# Mutating a minibinder against an Alistipes BACON domain-containing protein

The target is a BACON domain-containing protein from Alistipes, and the sequence shown may be just one domain of it.

Target sequence: MKNPFLPLRIKSLLASVCLLALSISMTSCDEEEPPRISLSSTEARFGFEAATQPLRVETGFAWSTRIVPAEAAEWCRLSLEGSDRPETINVYVDDNLPMETGTEERHATIIFSIGGEGRNTDATLHVIQGIMPEQN

The binding site mixes charged and hydrophobic surface. The target presents acidic Glu49, Glu74, Asp94, Asp95 and Glu100, basic Arg77 and Arg106, nonpolar Phe48, Leu97, Met99, Met132 and Pro133, and polar Gln135.

Starting binder sequence: SLQERYEELARQLQALVKKKARVKQELKRAEKSKRKDGARIRKLKKEIQKLRAQIRAVKRKMIKVYKQQQRQQS

Backbone model:
Amino acid sequence: MKNPFLPLRIKSLLASVCLLALSISMTSCDEEEPPRISLSSTEARFGFEAATQPLRVETGFAWSTRIVPAEAAEWCRLSLEGSDRPETINVYVDDNLPMETGTEERHATIIFSIGGEGRNTDATLHVIQGIMPEQN
Amino acid sequence: SLQERYEELARQLQALVKKKARVKQELKRAEKSKRKDGARIRKLKKEIQKLRAQIRAVKRKMIKVYKQQQRQQS
């Protein structure tokens, strides 16, 4: 039975691992606070036709969404508006014809927020949908 | 002609958009009423969904005509 090594060798190994872990943490040289929620893109550009683009939402926290301005929800939608895990979702837009928006691109801002305290870590997707080109 | 068909579809779209706006105003009034009528509110929401589908269908027809026009011009 070999048990004498446990107290001394284990303490030495644990101290070394802790020092290495601290060193790795301290080598984060940009001092940037890691985002608590992130998106695979910050912008989604669409032509005038109805279309879908995937979007990866990475977070360890429960998250929810809101669309700004609220009127943009008429033409811009998500396949999933919140979850308690990371998700790949779809961003949908409807057809954009002159009768609705005239001659201008339309914009939506989708804000992805984690719940709880410290709400300074939102992630934002800017949705931009072009217009149908003018005929002759 | 394709242009005449496009313009007729655009008039149909305008009529549907106007009707949807009227139904949405009616829904807003029904939702603010002191005596809410749940059956009426559900009916108005269903009508709005029907109008959204009709608008989508007309838009798709207009885009098809638009693409035919572009092909003739190329």
């Amino acid at each position: 039975m070999k048990n004498p090594f446990l107290p001394l060798r284990i303490k030495s190994l644990l101290a070394s691992v802790c020092l290495l872990a601290l060193s790795i943490s301290m080598t984060s040289c940009d001092e940037e606070e890691p985002p608590r929620i992130s998106l695979s893109s910050t912008e989604a550009r669409f032509g005038f036709e109805a279309a879908t683009q995937p979007l990866r939402v990475e977070t360890g926290f429960a998250w929810s969404t809101r669309i700004v301005p609220a009127e943009a929800a008429e033409w811009c939608r998500l396949s999933l508006e919140g979850s308690d895990r990371p998700e790949t979702i779809n961003v949908y837009v409807d057809d954009n014809l002159p009768m609705e928006t005239g001659t201008e691109e339309r914009h939506a801002t989708i804000i992805f927020s984690i719940g709880g305290e410290g709400r300074n870590t939102d992630a934002t997707l800017h949705v931009i949908q072009g217009i149908m080109p003018e005929q002759n | 002609s394709l242009q005449e068909r496009y313009e007729e579809l655009a008039r149909q779209l305008q009529a549907l958009v106007k009707k949807k706006a009227r139904v949405k105003q009616e829904l807003k009034r029904a939702e603010k009423s002191k005596r809410k009528d749940g059956a009426r509110i559900r009916k108005l929401k269903k009508e709005i969904q029907k109008l959204r589908a009709q608008i989508r269908a007309v838009k798709r027809k207009m885009i098809k005509v638009y693409k035919q026009q572009q092909r003739q011009q190329s």

The binder has 74 residues and meets the site with two helices. Its structures and outcomes are all computed, with no binding measurements behind them. Each trial mutates the best design so far and is compared with it.

## Trial 1: Tyr66Trp

What happens when Tyr66, on the binder's second helix, becomes tryptophan?

Result: Predicted binding is essentially unchanged. Tyrosine rests against the target's Phe48, Met132 and Gln135. Tryptophan keeps these partners and adds packing and a backbone hydrogen bond with target Pro133. Either ring seems to suit this patch, and tyrosine stays.

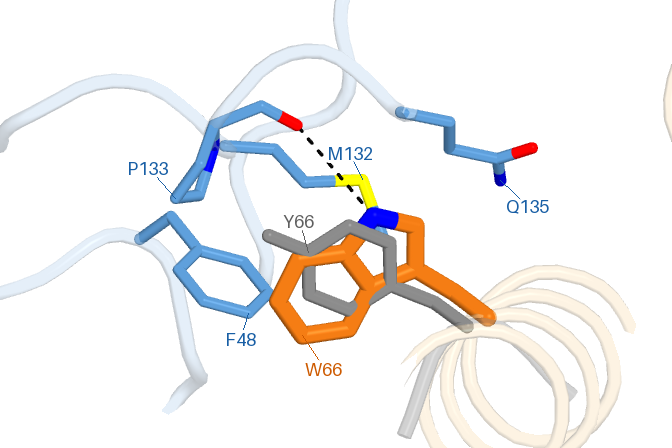
Tyr66Trp, with the old side chain gray, the new one orange, and target Phe48, Met132, Pro133 and Gln135 blue. Throughout, dashed lines are the polar contacts of just the one model drawn; some don't hold up in repeat predictions, and the text doesn't count them.

## Trial 2: Lys59Ser

How does the design fare with serine replacing Lys59 in the second helix?

Result: It ranks about the same, so lysine remains. Lysine lies along the target's Asp95, Leu97 and Glu100, hydrogen-bonding to the Asp95 backbone and forming a salt bridge with Glu100. Serine touches only Asp95, but binder Leu13 gains contact with target Leu97, which may compensate.

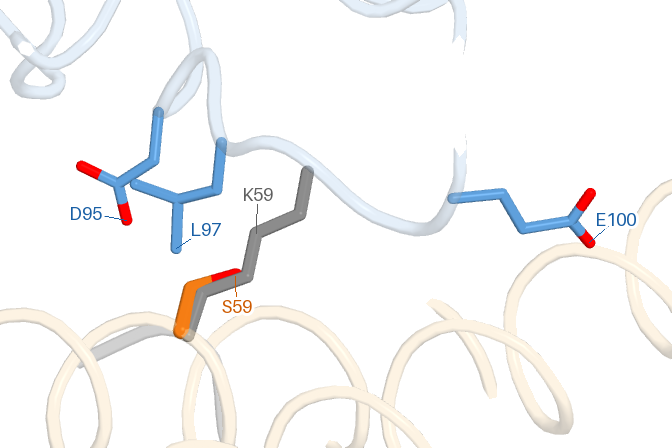
Lys59Ser beside target Asp95, Leu97 and Glu100.

## Trial 3: Gln69Ser

Does shortening Gln69, late in the second helix, to serine matter?

Result: The mutation is predicted to be harmless, though it is not kept. Both side chains hydrogen-bond to target Gln135, so the extra packing that glutamine offers there appears dispensable.

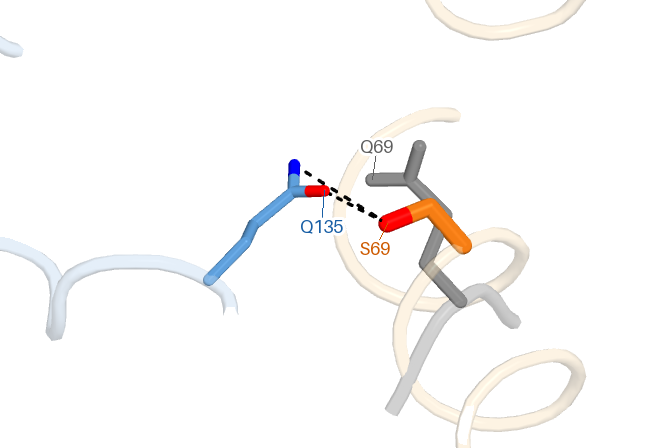
Gln69Ser next to target Gln135.

## Trial 4: Arg52Ser and Lys67Val

What follows when the second helix's Arg52 becomes serine and its Lys67 becomes valine?

Result: The design ranks far worse and is dropped. Arg52, although near the target's positive Arg77, forms salt bridges with target Glu74 and Asp94 and hydrogen-bonds to the Glu74 backbone. Binder Lys67 pairs with target Glu49. Neither replacement holds a lasting contact. Losing charge pairs at two separate places probably hurts, but this trial cannot divide the blame.

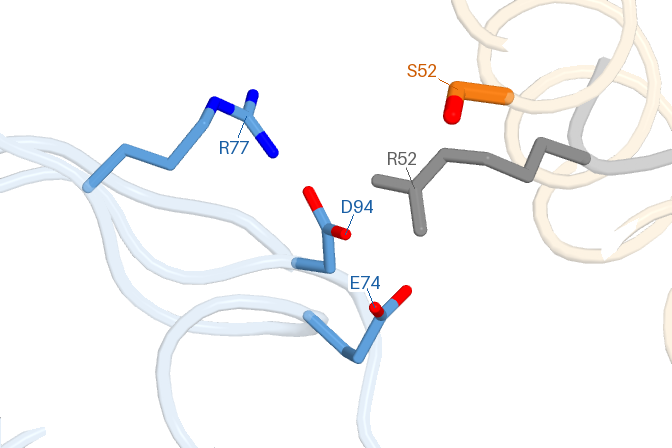
Arg52Ser with target Glu74, Arg77 and Asp94.

## Trial 5: Met62Ile and Gln73Asn

What is the effect of isoleucine at 62 and asparagine at 73, both in the second helix?

Result: Predicted binding is stronger, and both mutations enter the best design so far. Met62 touches target Leu97, whereas isoleucine covers both Leu97 and Met99. Gln73 has no stable partner, and asparagine only grazes target Gln135 and Asn136. Elsewhere, binder Tyr6 meets target Met99, and binder Arg60 pairs with target Asp95. A branched side chain fitting the hydrophobic patch is a plausible cause, although neither mutation is tested alone.

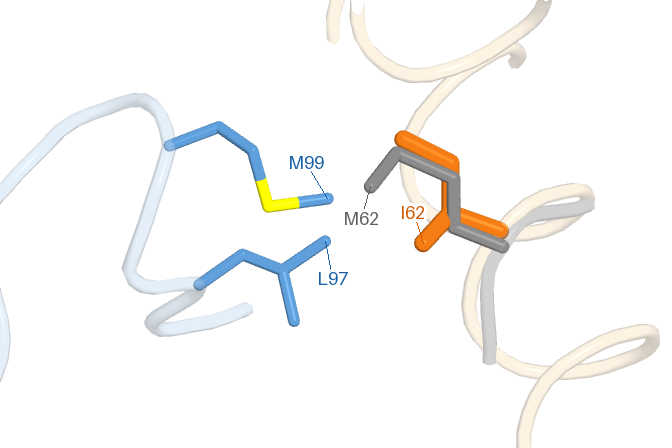
Met62Ile beside target Leu97 and Met99.

## Trial 6: Tyr6Lys

How does lysine compare with tyrosine at position 6, early in the first helix?

Result: Lysine ranks worse, so Tyr6 stays. The ring lies against target Met99, while lysine merely brushes target Gln135, and binder Gln69 loses its hydrogen bond to that residue. An aromatic ring probably suits this nonpolar surface better than a flexible, charged chain.

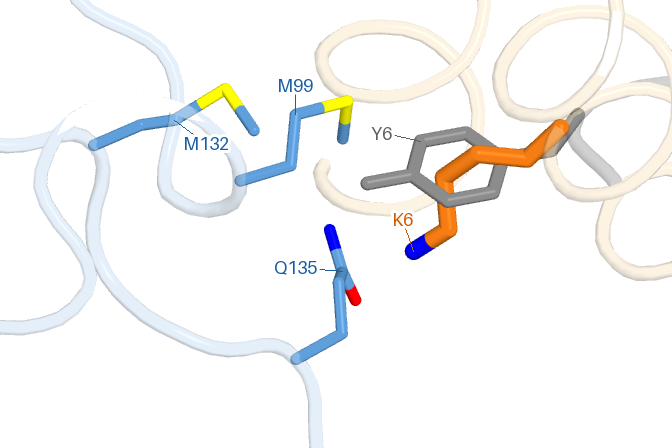
Tyr6Lys with target Met99, Met132 and Gln135.

## Trial 7: Ile55Tyr and Gln69His

What do tyrosine at 55 and histidine at 69 do in the second helix?

Result: Together they reduce predicted binding and are discarded. Ile55 hardly reaches target Glu100, while tyrosine packs against it and forms a hydrogen bond. Histidine preserves glutamine's contacts with target Gln135. However, binder Ala10 and Ile62 both lose target Met99. That loss may outweigh both the new bond and the separation of binder Arg52 from like-charged target Arg77.

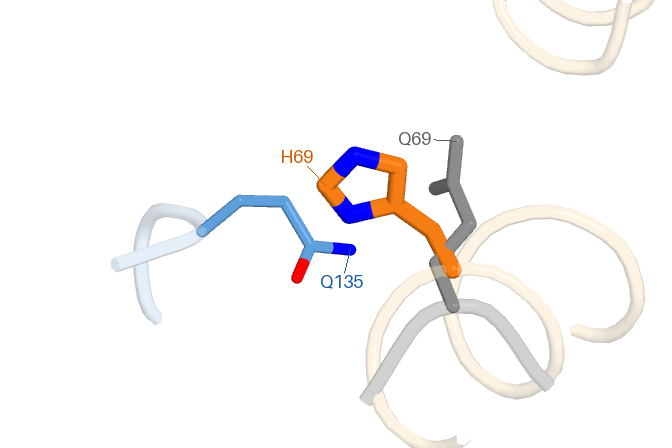
Gln69His next to target Gln135.

## Trial 8: Lys67Phe

What if the binder's Lys67 becomes phenylalanine?

Result: The ranking holds roughly level, and lysine is retained. Its salt bridge with target Glu49 gives way to ring packing against target Phe48 and Glu49. Binder Tyr6 loses target Met99, and binder Ile63 loses target Glu49. The new packing may offset these losses.

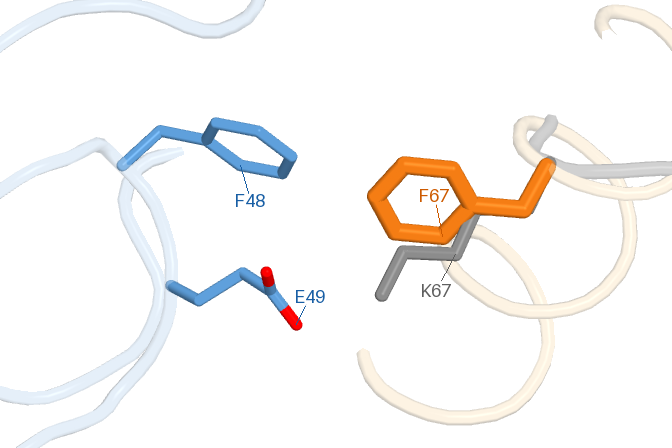
Lys67Phe beside target Phe48 and Glu49.

## Trial 9: Arg60Gln

Does exchanging the second helix's Arg60 for neutral glutamine make a difference?

Result: Predicted binding is about the same, and Arg60 stays. Arginine forms salt bridges with target Glu49 and Asp95, whereas glutamine scarcely meets Asp95. Such bridges can be worth little when water competes for the charges, which may apply here.

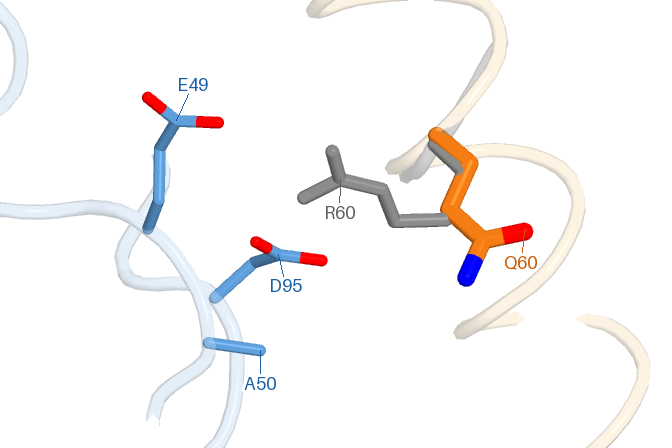
Arg60Gln with target Glu49, Ala50 and Asp95.

## Trial 10: Arg52Ser

How does Arg52Ser fare on its own?

Result: It is predicted to be harmless, but is not adopted. Serine gives up the salt bridge with target Glu74 and also removes a positive charge near target Arg77, effects that may cancel. The drop in trial 4 could therefore reflect Lys67Val or the combination, though Arg52 has additional contacts in that earlier design.

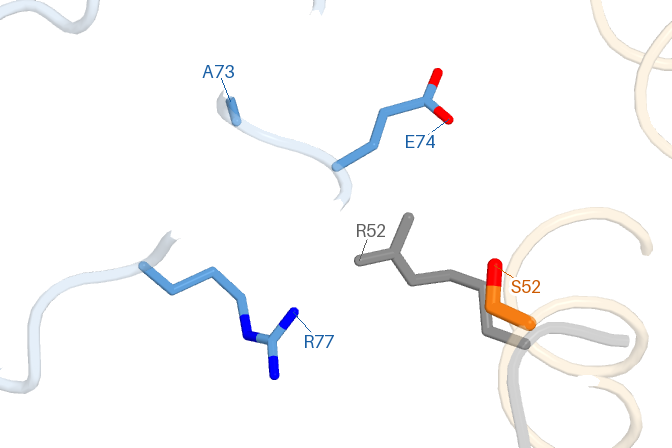
Arg52Ser near target Ala73, Glu74 and Arg77.

## Trial 11: Val17Asn

What comes of placing polar asparagine at Val17 in the first helix?

Result: The design ranks much as before, so valine remains. Valine only skims target Glu100. Asparagine hydrogen-bonds to it, and binder Leu13 also gains contact with it. The bond perhaps just repays the cost of stripping water from the polar groups.

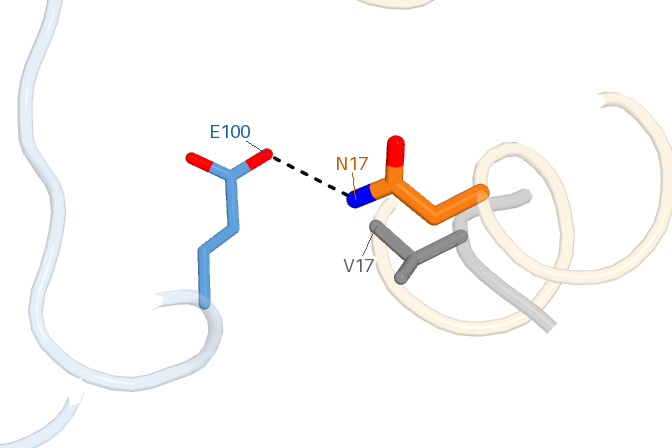
Val17Asn next to target Glu100.

## Trial 12: Lys20Arg

What happens when Lys20, in the first helix, becomes arginine?

Result: Predicted binding is improved, making this the best design so far. Lysine pairs only with target Glu74, while arginine lies against Glu74 and forms salt bridges with both it and target Glu100. Its longer reach and broad guanidinium group probably let it span the two acids. Binder Leu13 and Val17 also gain packing with target Leu97 and Glu100, respectively. Binder Tyr6 leaves target Met99, and binder Arg52 is no longer close to target Arg77.

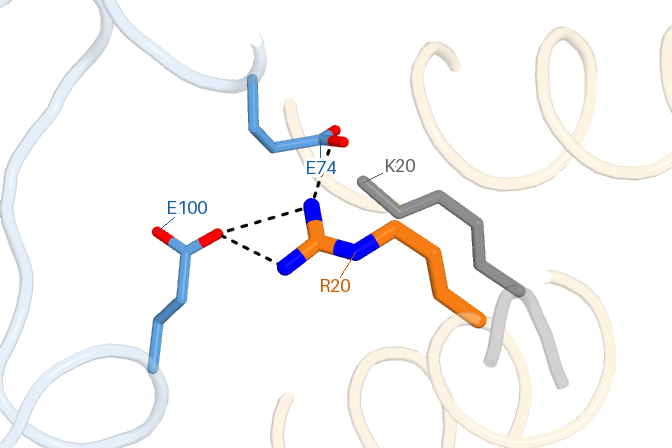
Lys20Arg with target Glu74 and Glu100.

## Trial 13: Arg20His and Lys67Arg

How does the binder respond to histidine at 20 together with arginine at 67?

Result: Predicted binding is weaker, and neither mutation is kept. Shorter and mostly uncharged, histidine loses the bridges to target Glu74 and Glu100, and binder Arg52 loses its own bridge to Glu74. Arginine at 67 preserves the pairing with target Glu49, so position 20 is the likelier cause.

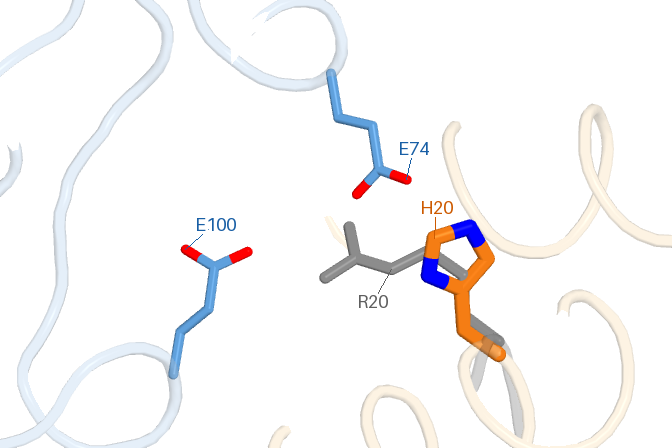
Arg20His beside target Glu74 and Glu100.

## Trial 14: Lys43Ala and Tyr66Trp

What does Tyr66Trp do when joined by alanine at 43 in the same helix?

Result: The pair leaves predicted binding about level and is not carried forward. Neither residue at 43 engages the target. Tyr66 by now contacts target Met132, Pro133 and Gln135 and hydrogen-bonds to the Pro133 backbone. Tryptophan adds only target Phe48, again suggesting that the larger ring offers little.

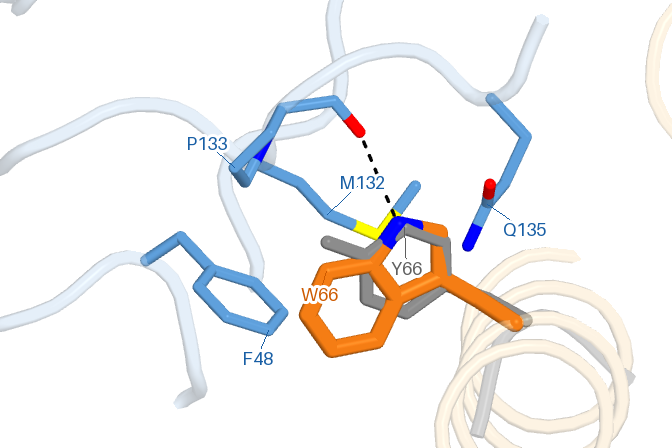
Tyr66Trp among target Phe48, Met132, Pro133 and Gln135.

## Trial 15: Lys59Asp

What is the effect of swapping the binder's Lys59 for aspartate?

Result: The variant ranks far worse and is rejected. Lysine, despite nearby target Arg106, bonds to the backbone of target Asp95, lies across target Leu97 and pairs with target Glu100. The variant cannot be placed reliably, so its contacts are unknown. Since serine is tolerated in trial 2, repulsion from the target's Asp95 and Glu100 is a likelier explanation than simply losing lysine.

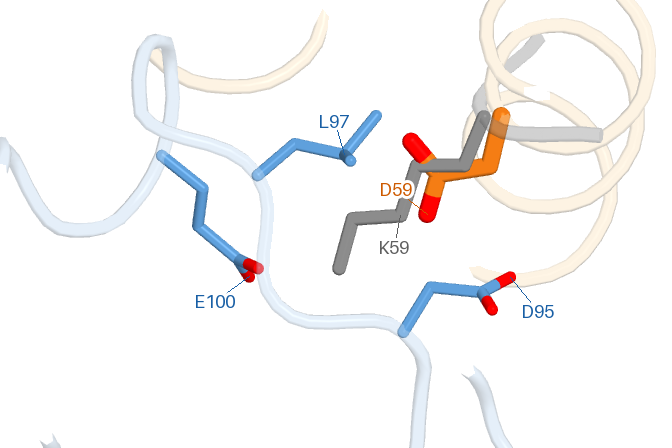
Lys59Asp, laid onto the earlier design's pose, with target Asp95, Leu97 and Glu100.

## Trial 16: Arg20Leu and Arg56Ser

What if Arg20 becomes leucine while the second helix's Arg56 becomes serine?

Result: The combination is predicted to be harmful, so both arginines stay. Leucine loses the bridges to target Glu74 and Glu100, and binder Leu13 parts from target Leu97. Serine makes no lasting contact but removes a like charge near target Arg77. Any relief from that is apparently insufficient.

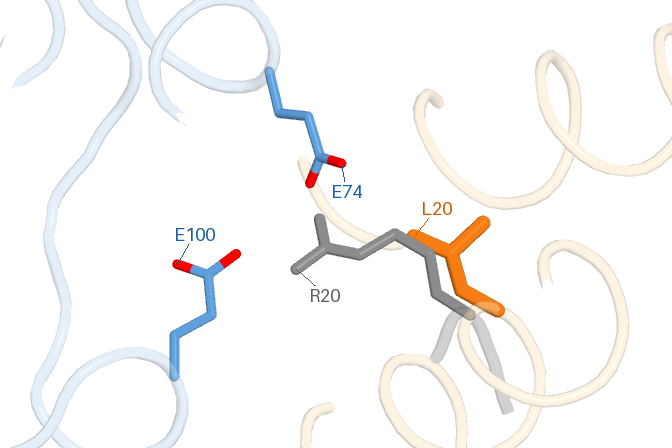
Arg20Leu near target Glu74 and Glu100.

## Trial 17: Lys24His and Arg60Phe

How do histidine at 24, in the first helix, and phenylalanine at 60 fare together?

Result: The design ranks worse and is set aside. Lys24 forms a salt bridge with target Glu74, while Arg60 at this stage only grazes target Asp95. Neither replacement finds a steady partner. Given the tolerance for Arg60Gln, the lost Lys24 bridge is the more probable cause, though phenylalanine may contribute.

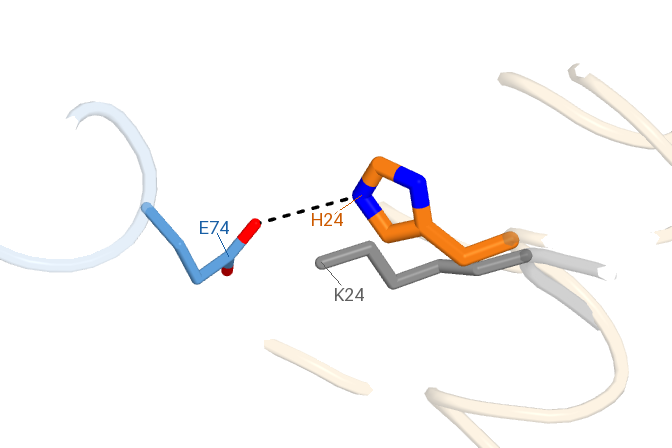
Lys24His next to target Glu74.

## Trial 18: Arg20Leu

What does Arg20Leu do by itself?

Result: Predicted binding is reduced, and Arg20 is retained. Leucine has no charge to offer target Glu74 or Glu100 and loses touch with both, although binder Tyr66 gains target Phe48. This mutation alone could thus account for the decline in trial 16.

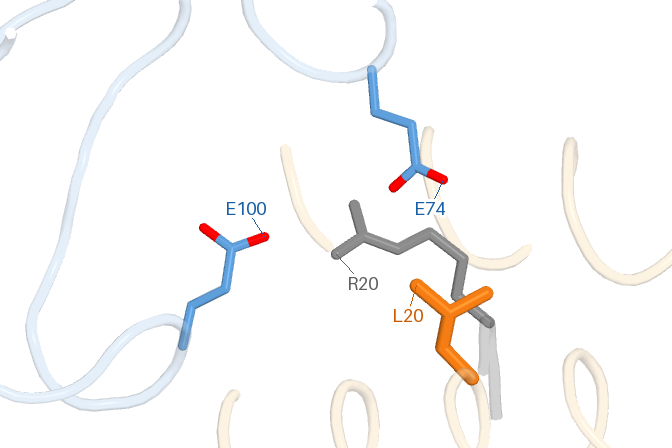
Arg20Leu with target Glu74 and Glu100.

## The final design

The overall best is the design from trial 12. It carries Lys20Arg, Met62Ile and Gln73Asn, ranks far better than the start, and has a confidently predicted interface.

Final binder sequence: SLQERYEELARQLQALVKKRARVKQELKRAEKSKRKDGARIRKLKKEIQKLRAQIRAVKRKIIKVYKQQQRQNS

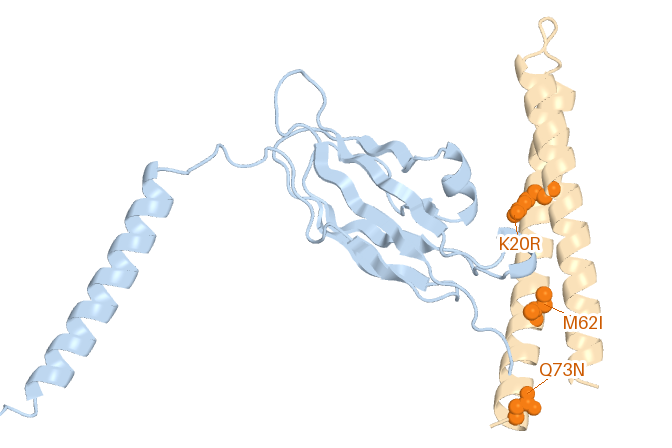
The final complex, with the target pale blue, the binder pale orange and side chains that differ from the start as orange spheres.

## What this target wants from a binder

The predictions favor positive side chains facing the target's Glu74 and Glu100. The clearest case is binder position 20, where arginine reaches both acids and outranks lysine and leucine. Binder Lys24 probably supports it.

They also favor covering the target's Leu97 and Met99, as binder Ala10, Leu13, Gln14 and Ile62 do, with largely nonpolar groups. Binder Ile63 extends the packing to target Phe48, though of these positions only 62 is varied. Tyrosine is preferred to lysine at binder position 6, and either tyrosine or tryptophan serves at 66.

Binder positions 52, 59 and 69 each tolerate serine, 60 tolerates glutamine, and 67 tolerates phenylalanine. The predictions argue against an acid at 59, an uncharged residue at 20, removing the charges at 52 and 67 together, and gaining a polar contact at the expense of packing against target Met99.